# A minibinder against an AraC family transcriptional regulator

The surface this binder covers, on a bacterial AraC family transcriptional regulator, combines largely nonpolar strands with loops and helices bearing several acidic side chains. The binder is a 64-residue protein with three helices.

Target sequence: MAADVNDTSTVRLASGPRLVLARADVGAAGHIVQRSDLTSRRVVVDQATLILVEEGRKRIRWSGGECIASAGEAISLQAGEVVDISNTPGPSGAYRALWICWCPELLDVIRPVPRHSSPRVAHHKALNESFRASFYRAFDSLGEADDLPASIATHRLEEVLLWLGERAFRFSQPAPASLGQRIRRLLSSDPSAEWSMESVAHETATSVPTLRRRLTAEGIAFRDLVQDVRMSHALTLLQNTDTSVLEVALATGYASPSRFTARFRARFGYLPTDVRGEHRGRKRSTV

Starting binder: MTRSSRSTRRAARFIARILEAFEDTGDPDVAEEALRALRRRYRRNGFIAFIVSLAMAEVRRRAR

Backbone model:
């Protein structure tokens, strides 16, 4: 039985133009399509990610600056950075992008990198055809689990990192996480759970009074952190999948789609349906 | 190191086994419970947690 186990764990979410592919021991990748000009503020980058813009524009603002990537350009985002994201559709009426992230172990392997630290957000203009071809080949390899060994997919994903290295960019290894970052990671592991100060204190081997004091020292309200993690997860599902609004609400810990929608709008300033564009007049077997 | 890589490969194999079992049983509750347990086991690995969350969404989608 063990000898017959498939060496891949490809997860495929495919509905219309949106697609997410993942091989847990290699990486993940996906397509984003957005038809509304939307800004998402104070988004925490959970995974180090390279984004290739295919149509429209992506604007990123962070503490270190601002950049705008047009079609054919890319942006690399370090994990843990806090950014404002604006995706603006192009003349065709859509913003389209591909993204890749790597399992953390692969980020350790790259050695031909600058001796000084890379920026937290980098705009990659003037990408040559070979770099783009490498990106697309790596992207595709995440969906070829049955025909492609994980070791080969790993080499393809590593090649993209080498191209970034030639541009003097390397994704950083995570530094020891702050308390807020550790808690965010824990909450992200199960966004739908009923997290409390007590359960988080237990999982982090500390007391509630100590946890409260340290969060206050970092300027973090626990309830706001839980809600932010849930809303960030919801945005990810809405951008990358055709999961119904009801199922997104459930996946983020809301029993009521109405309450979920209200919280989402309060956090981002727009409705969940606005992320995907028009759903009126379209019929799907959802809800 | 290689120790970390082995852990990630083991998690990947568990995910695959759960999804294969789901294809056989068609029971999303059993699959989701197993995936939730796996997510707890790898809670310090944000990437594995992310992948498991995608797998859980897919299980529920296929069950509808």
């Amino acid at each position: 039985m063990a000898a017959d186990v498939n060496d891949t764990s490809t997860v495929r979410l495919a509905s219309g133009p949106r697609l997410v592919l993942a091989r847990a021991d290699v990486g993940a990748a996906g397509h984003i399509v957005q038809r509304s000009d939307l800004t998402s503020r104070r988004v925490v980058v959970d995974q180090a990610t390279l984004i290739l813009v295919e149509e429209g524009r992506k604007r990123i603002r962070w503490s270190g600056g601002e950049c705008i990537a047009s079609a054919g350009e890319a942006i690399s985002l370090q994990a843990g950075e806090v950014v404002d994201i604006s995706n603006t559709p192009g003349p065709s009426g859509a913003y389209r992008a591909l993204w890749i992230c790597w399992c953390p172990e692969l980020l350790d392997v790259i050695r031909p990198v600058p001796r000084h630290s890379s920026p937290r957000v980098a705009h990659h203009k003037a990408l040559n055809e070979s770099f783009r071809a490498s990106f697309y080949r790596a992207f595709d390899s995440l969906g070829e689990a049955d025909d492609l060994p994980a070791s080969i997919a790993t080499h393809r994903l590593e090649e993209v990192l080498l191209w970034l290295g030639e541009r003097a960019f390397r994704f950083s290894q995570p530094a020891p996480a702050s308390l807020g970052q550790r808690i965010r990671r824990l909450l992200s592991s199960d966004p739908s759970a009923e997290w409390s100060m007590e359960s988080v204190a237990h999982e982090t081997a500390t007391s509630v009074p100590t946890l409260r004091r340290r969060l206050t020292a970092e300027g973090i309200a626990f309830r706001d952190l839980v809600q932010d993690v849930r809303m960030s997860h919801a945005l990810t599902l809405l951008q990358n999948t055709d999961t119904s609004v009801l199922e997104v609400a459930l996946a983020t810990g809301y029993a009521s789609p109405s309450r979920f929608t209200a919280r989402f709008r309060a956090r981002f300033g727009y409705l969940p349906t606005d992320v995907r564009g028009e759903h009126r007049g379209r019929k799907r077997s959802t809800v | 190191m290689t120790r970390s890589s082995r852990s990630t490969r083991r998690a990947a194999r568990f995910i695959a086994r759960i999804l294969e079992a789901f294809e056989d049983t068609g029971d999303p509750d059993v699959a989701e419970e197993a995936l939730r347990a796996l997510r707890r086991r790898y809670r310090r690995n944000g990437f594995i947690a992310f992948i498991v969350s995608l797998a859980m969404a897919e299980v529920r989608r296929r069950a509808r």

All structures and binding outcomes here come from computation, and none has been measured. Each trial makes replacements in the parent sequence, meaning the best binder so far, and is compared with it. The replacements come in pairs, so their individual effects can only be inferred.

## The binder's ends and the faces of helices 1 and 3

What's the predicted binding verdict on S5R+R64Q?

Result: Favorable, with stronger binding predicted. In helix 1, S5 only grazes target E105, whereas the longer R5 packs against it, plausibly suiting this acidic spot. At the binder's tail, R64 gives up a salt bridge to target E247, and Q64 hydrogen-bonds to target S244 instead. Both replacements are carried forward.

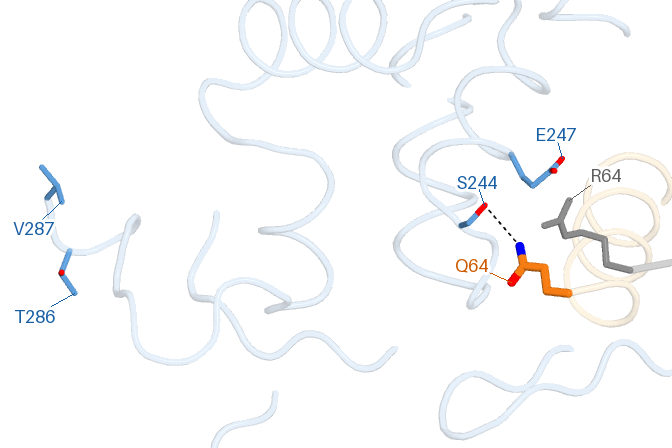
R64Q near target S244 and E247, with the old side chain gray, the new one orange and target residues blue. Here and below, any dashes link polar atoms that lie close in one sampled model; the description keeps to bonds found in a majority of the models.

What is the expected binding outcome of L19K+L54D?

Result: Probably much diminished binding. In the parent sequence, L19 in helix 1 rests on target V11, and L54 in helix 3 on target L13. The variant cannot be placed reliably, so its contacts are unknown, but charges would likely suit these nonpolar partners poorly.

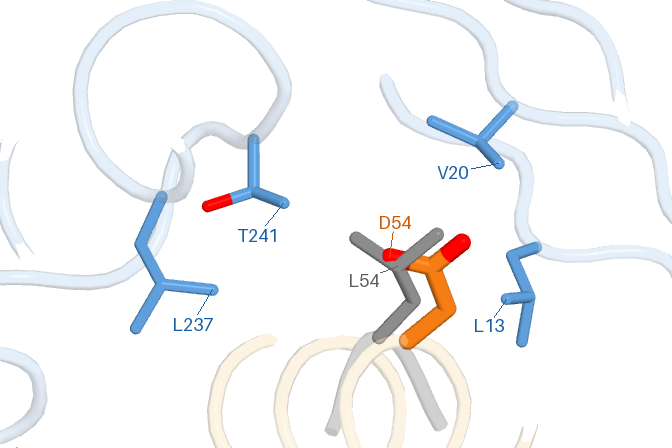
L54D laid onto the parent's pose, among target L13, V20, L237 and T241.

Is the R13V+F50H variant predicted to be a stronger binder?

Result: No, it is modelled as a far weaker one. Position 13 in helix 1 has no consistent target contact with either side chain. In helix 3, F50 lies against target Q47 and W99, while the more polar H50 keeps only Q47. Losing the tryptophan contact may contribute, although binder T8 gains target C103.

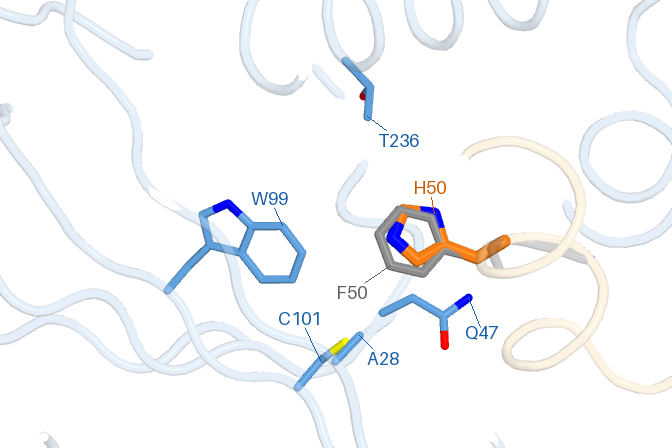
F50H beside target Q47, W99 and C101.

Might the S4Y+A12R variant be expected to bind more poorly?

Result: Yes, poorer binding is expected. In helix 1, Y4 lies against target P104 and E105 but lacks the serine's hydrogen bond to E105. R12 keeps the alanine's contact with target A24, loses target S9 and forms a salt bridge with target D25. The new charge pair may not repay the added bulk.

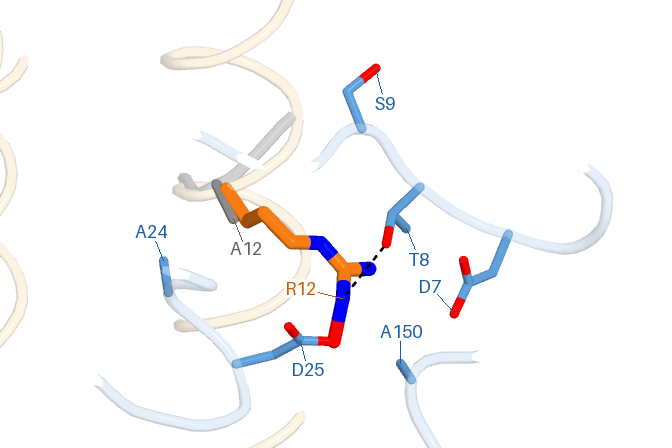
A12R near target S9, A24 and D25.

Does G46A+F50E outperform the parent sequence in predicted binding?

Result: No, it is predicted to underperform by a wide margin. In the parent's helix 3, the G46 backbone hydrogen-bonds to target Q47, and F50 meets target Q47 and W99. No dependable pose emerges for the variant. A charge beside the tryptophan, or a methyl group crowding the backbone contact, could be responsible.

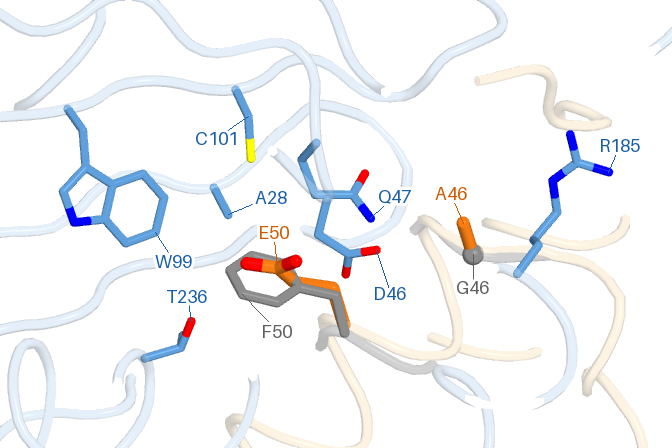
G46A+F50E laid onto the parent's pose, near target D46, Q47 and W99.

What's the computed verdict on T8L+F50R?

Result: Unfavorable, with weaker binding predicted. In helix 1, L8 touches target D25, C103 and E105 but cannot make the threonine's hydrogen bond to E105. R50 loses target W99 and only brushes target D46, Q47 and T236, while binder G46 loses its bond to Q47. New packing by binder I51 and A57 apparently fails to compensate.

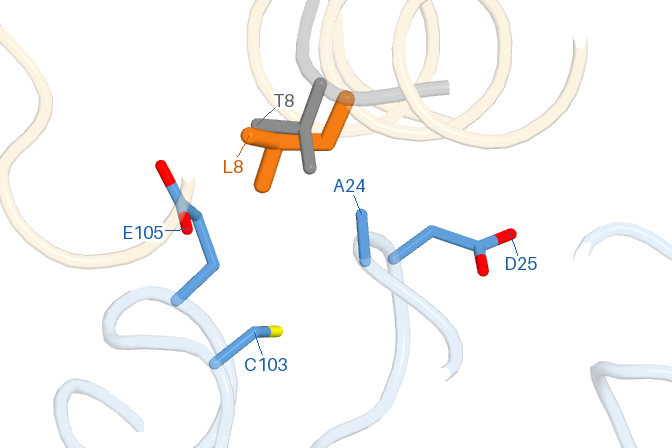
T8L among target A24, D25, C103 and E105.

## The polar rim

What binding outcome is expected from R39L+S53V?

Result: Probably greatly diminished binding. In helix 2, R39 forms a salt bridge with target D190 and a hydrogen bond to the backbone of target S189. Leucine touches both but makes neither bond, a plausible source of the loss. In helix 3, V53 settles against target H233, where serine only skimmed H233 and L237.

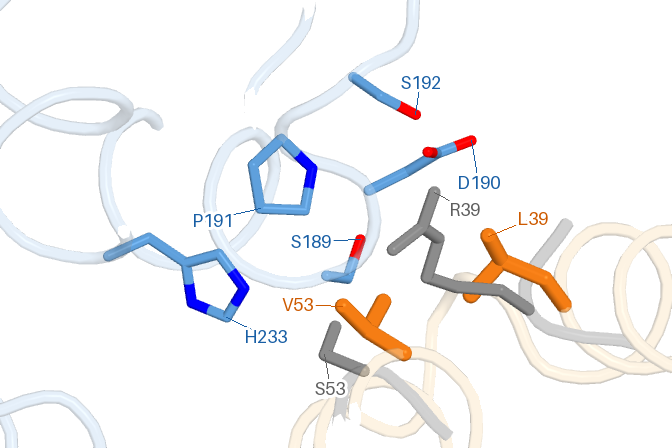
R39L+S53V with target S189, D190 and H233.

Is the R44Q+R61M variant modelled as a stronger binder?

Result: No, it is predicted to bind about as well. Loop residue R44 has only glancing contact with target R185 and E203, and Q44 has no steady partner. In helix 3, position 61 shifts from target S15 to target D242. Neither arginine seems essential, and the parent sequence stays.

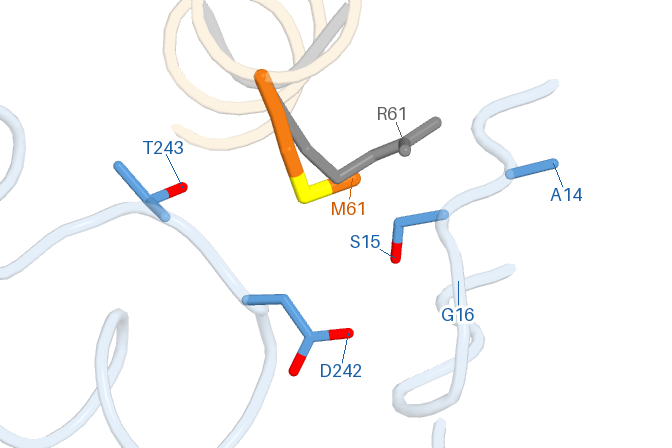
R61M near target S15, D242 and T243.

## The nonpolar patch and its neighbours

Might A12L+F47M be expected to bind the target more poorly?

Result: Yes, far poorer binding is expected. F47 in helix 3 spreads across target A24, G27, A28 and C101 through P104, of which methionine retains only G27, A28 and C103. L12 leaves target S9 and adds target V11, A22 and R23, while binder G46 loses its hydrogen bond. Losing the broad ring, enlarging position 12, or both may unsettle the fit.

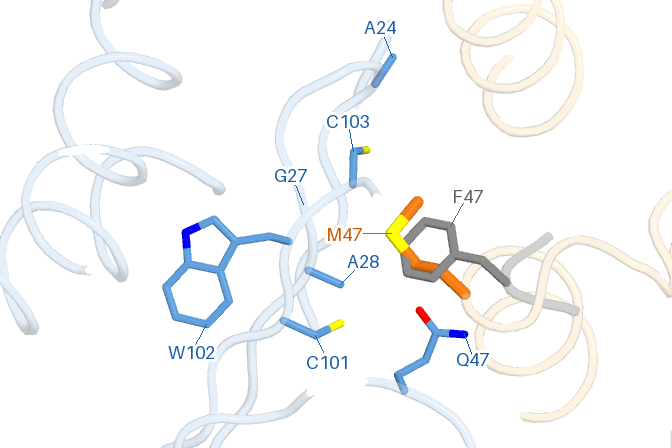
F47M beside target A24, G27, A28, W102 and C103.

Does the S4K+L54F variant outperform the parent sequence in modelled binding?

Result: Yes, it is predicted to outperform it. L54 reaches only target L13, whereas F54 also meets target V20, W99, T236, L237, N240 and T241, suggesting a pocket that leucine left partly empty. K4 stays against target E105, giving up the serine's hydrogen bond but bringing a complementary charge. Both replacements enter the parent sequence.

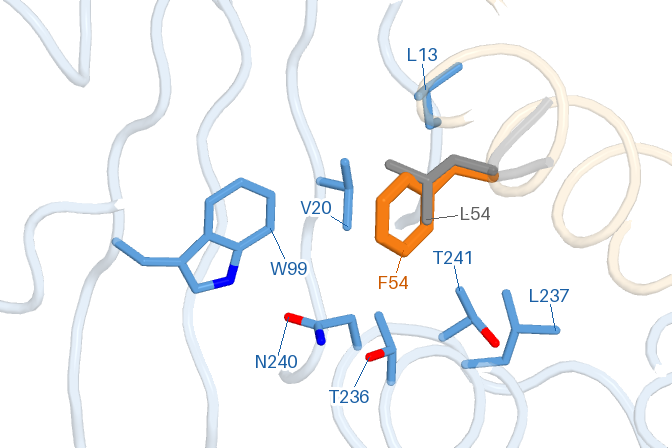
L54F among target L13, V20, W99, T236, L237, N240 and T241.

What's the predicted verdict on R43E+A49Q?

Result: Unfavorable, with weaker binding expected. Reversing the charge of loop residue R43 removes its salt bridge to target E203, leaving E43 faintly touching target R185 and L186. In helix 3, Q49 rests on target S189 as alanine did. Binder R39 also loses its bridge to target D190, so disrupted charge pairing is a likely explanation.

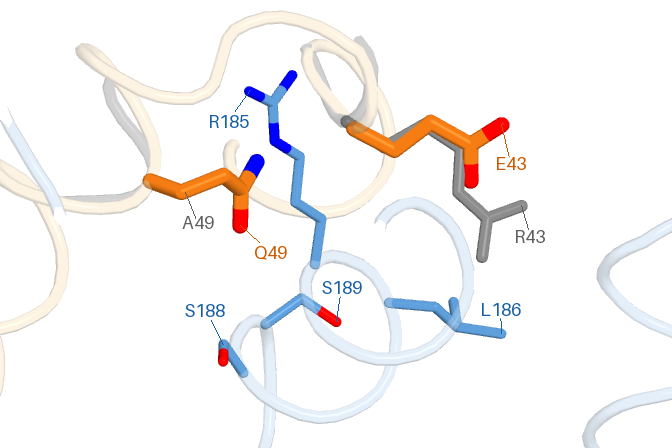
R43E+A49Q near target R185, L186 and S189, with the old binder laid onto the new pose.

What is the expected binding outcome of A12G+F50M?

Result: Probably improved binding. A12 packs against target A24, which G12 hardly reaches. M50 keeps target Q47 but gives up the ring's contacts with target W99 and C101, so touching W99 from here is evidently not required. Binder R5 gains target L106 and binder T8 gains target A24, perhaps because helix 1 settles differently, though the contacts do not clearly explain the gain. Both replacements are kept.

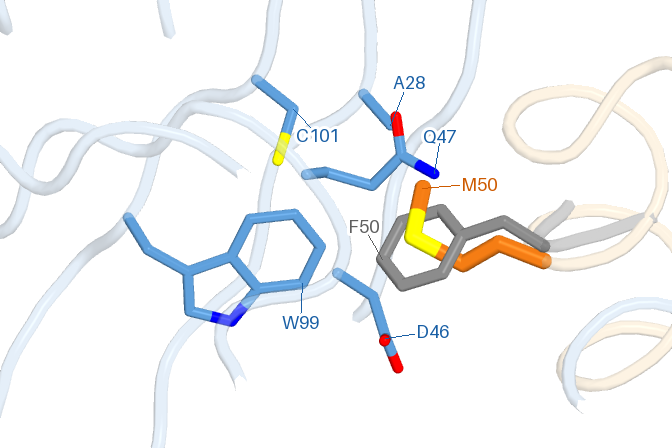
F50M beside target Q47, W99 and C101.

## The target's N-terminal loop and the length of binder helix 3

Is R9E+F54A predicted to make a stronger binder?

Result: No, a much weaker binder is predicted. In helix 1, R9 forms salt bridges with target D7 and D25, whereas E9 puts a negative charge near both and near target D4. A54 scarcely reaches target L13 and V20 and loses the ring's other contacts. Repulsion and an emptied pocket may both contribute.

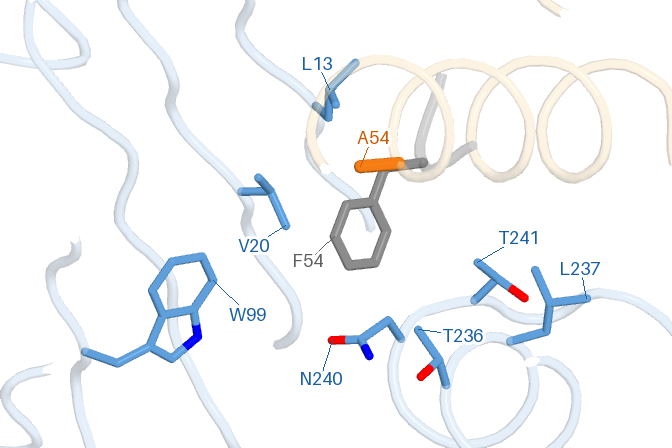
F54A among target L13, V20, W99 and L237.

Might the A16T+R44N variant be expected to bind more poorly?

Result: No, predicted binding is similar. A16 in helix 1 grazes target T8 and V11, and threonine adds only a light touch on target S9. R44 has no steady partner in this parent, and N44 merely brushes target R185. Both positions appear peripheral, and neither replacement is kept.

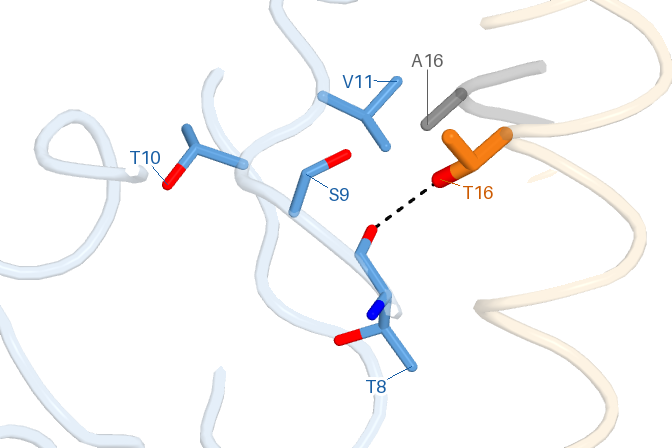
A16T near target T8, S9 and V11.

Does R9A+F54I outperform the parent sequence in computed binding?

Result: No, it is predicted to underperform. A9 still touches target D25 but forms neither salt bridge. I54 holds target L13 and V20 without reaching the rest of the pocket. The setback is smaller than with R9E+F54A, consistent with avoiding repulsion and retaining some nonpolar packing.

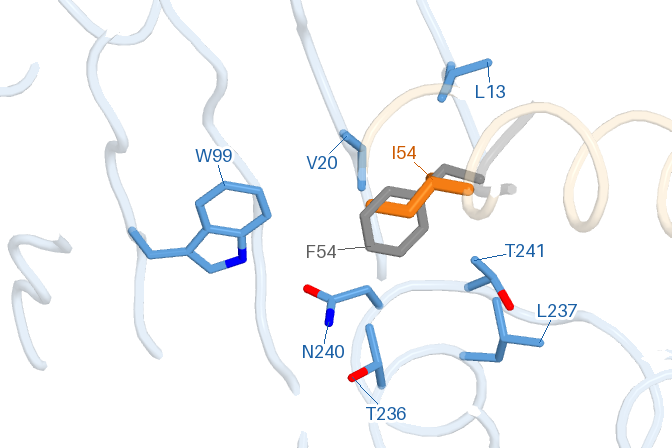
F54I among target L13, V20, W99 and L237.

What's the modelled binding verdict on A49D+R60Y?

Result: Indifferent, with no real change predicted. In helix 3, D49 keeps the contact with target S189 and adds a salt bridge to target R185. Y60 stays against target E247 but loses the arginine's salt bridge. The gain and loss may cancel, and the parent sequence stands.

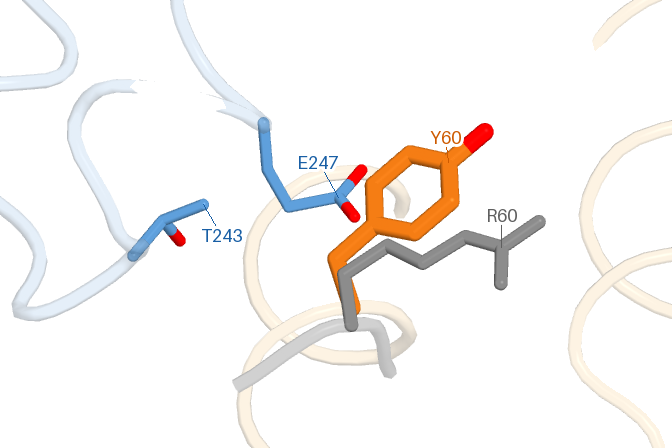
R60Y beside target T243 and E247.

## The whole interface

The best design carries S4K+S5R+A12G+F50M+L54F+R64Q. It is predicted to bind far better than the starting binder, and its interface is modelled with confidence.

Final binder: MTRKRRSTRRAGRFIARILEAFEDTGDPDVAEEALRALRRRYRRNGFIAMIVSFAMAEVRRRAQ

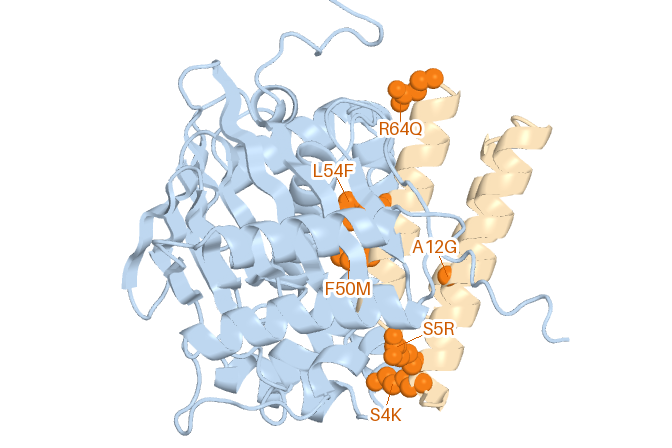
The final complex, with the target pale blue, the binder pale orange and side chains that differ from the start as orange spheres.

The predictions favor two aromatic anchors on binder helix 3: F47 against target A24, G27, A28 and W102 through P104, and F54 in the pocket lined by target L13, V20, W99 and L237. Between them, binder position 50 appears to suit a nonpolar side chain, and the best design pairs methionine there with a small residue, glycine, at position 12.

Around this core, the predictions favor positive charges facing the target's acids: binder K4 and R5 near target E105, binder R9 with target D7 and D25, binder R39 with target D190, and binder R43 with target E203. Binder positions 16, 44 and 61 seem more tolerant.

Although no replacement is tested alone, the predictions argue against charged or polar residues at binder position 50, smaller or charged ones at 54, loss of the ring at 47, bulk at 12, and removal of the arginines at 9, 39 and 43.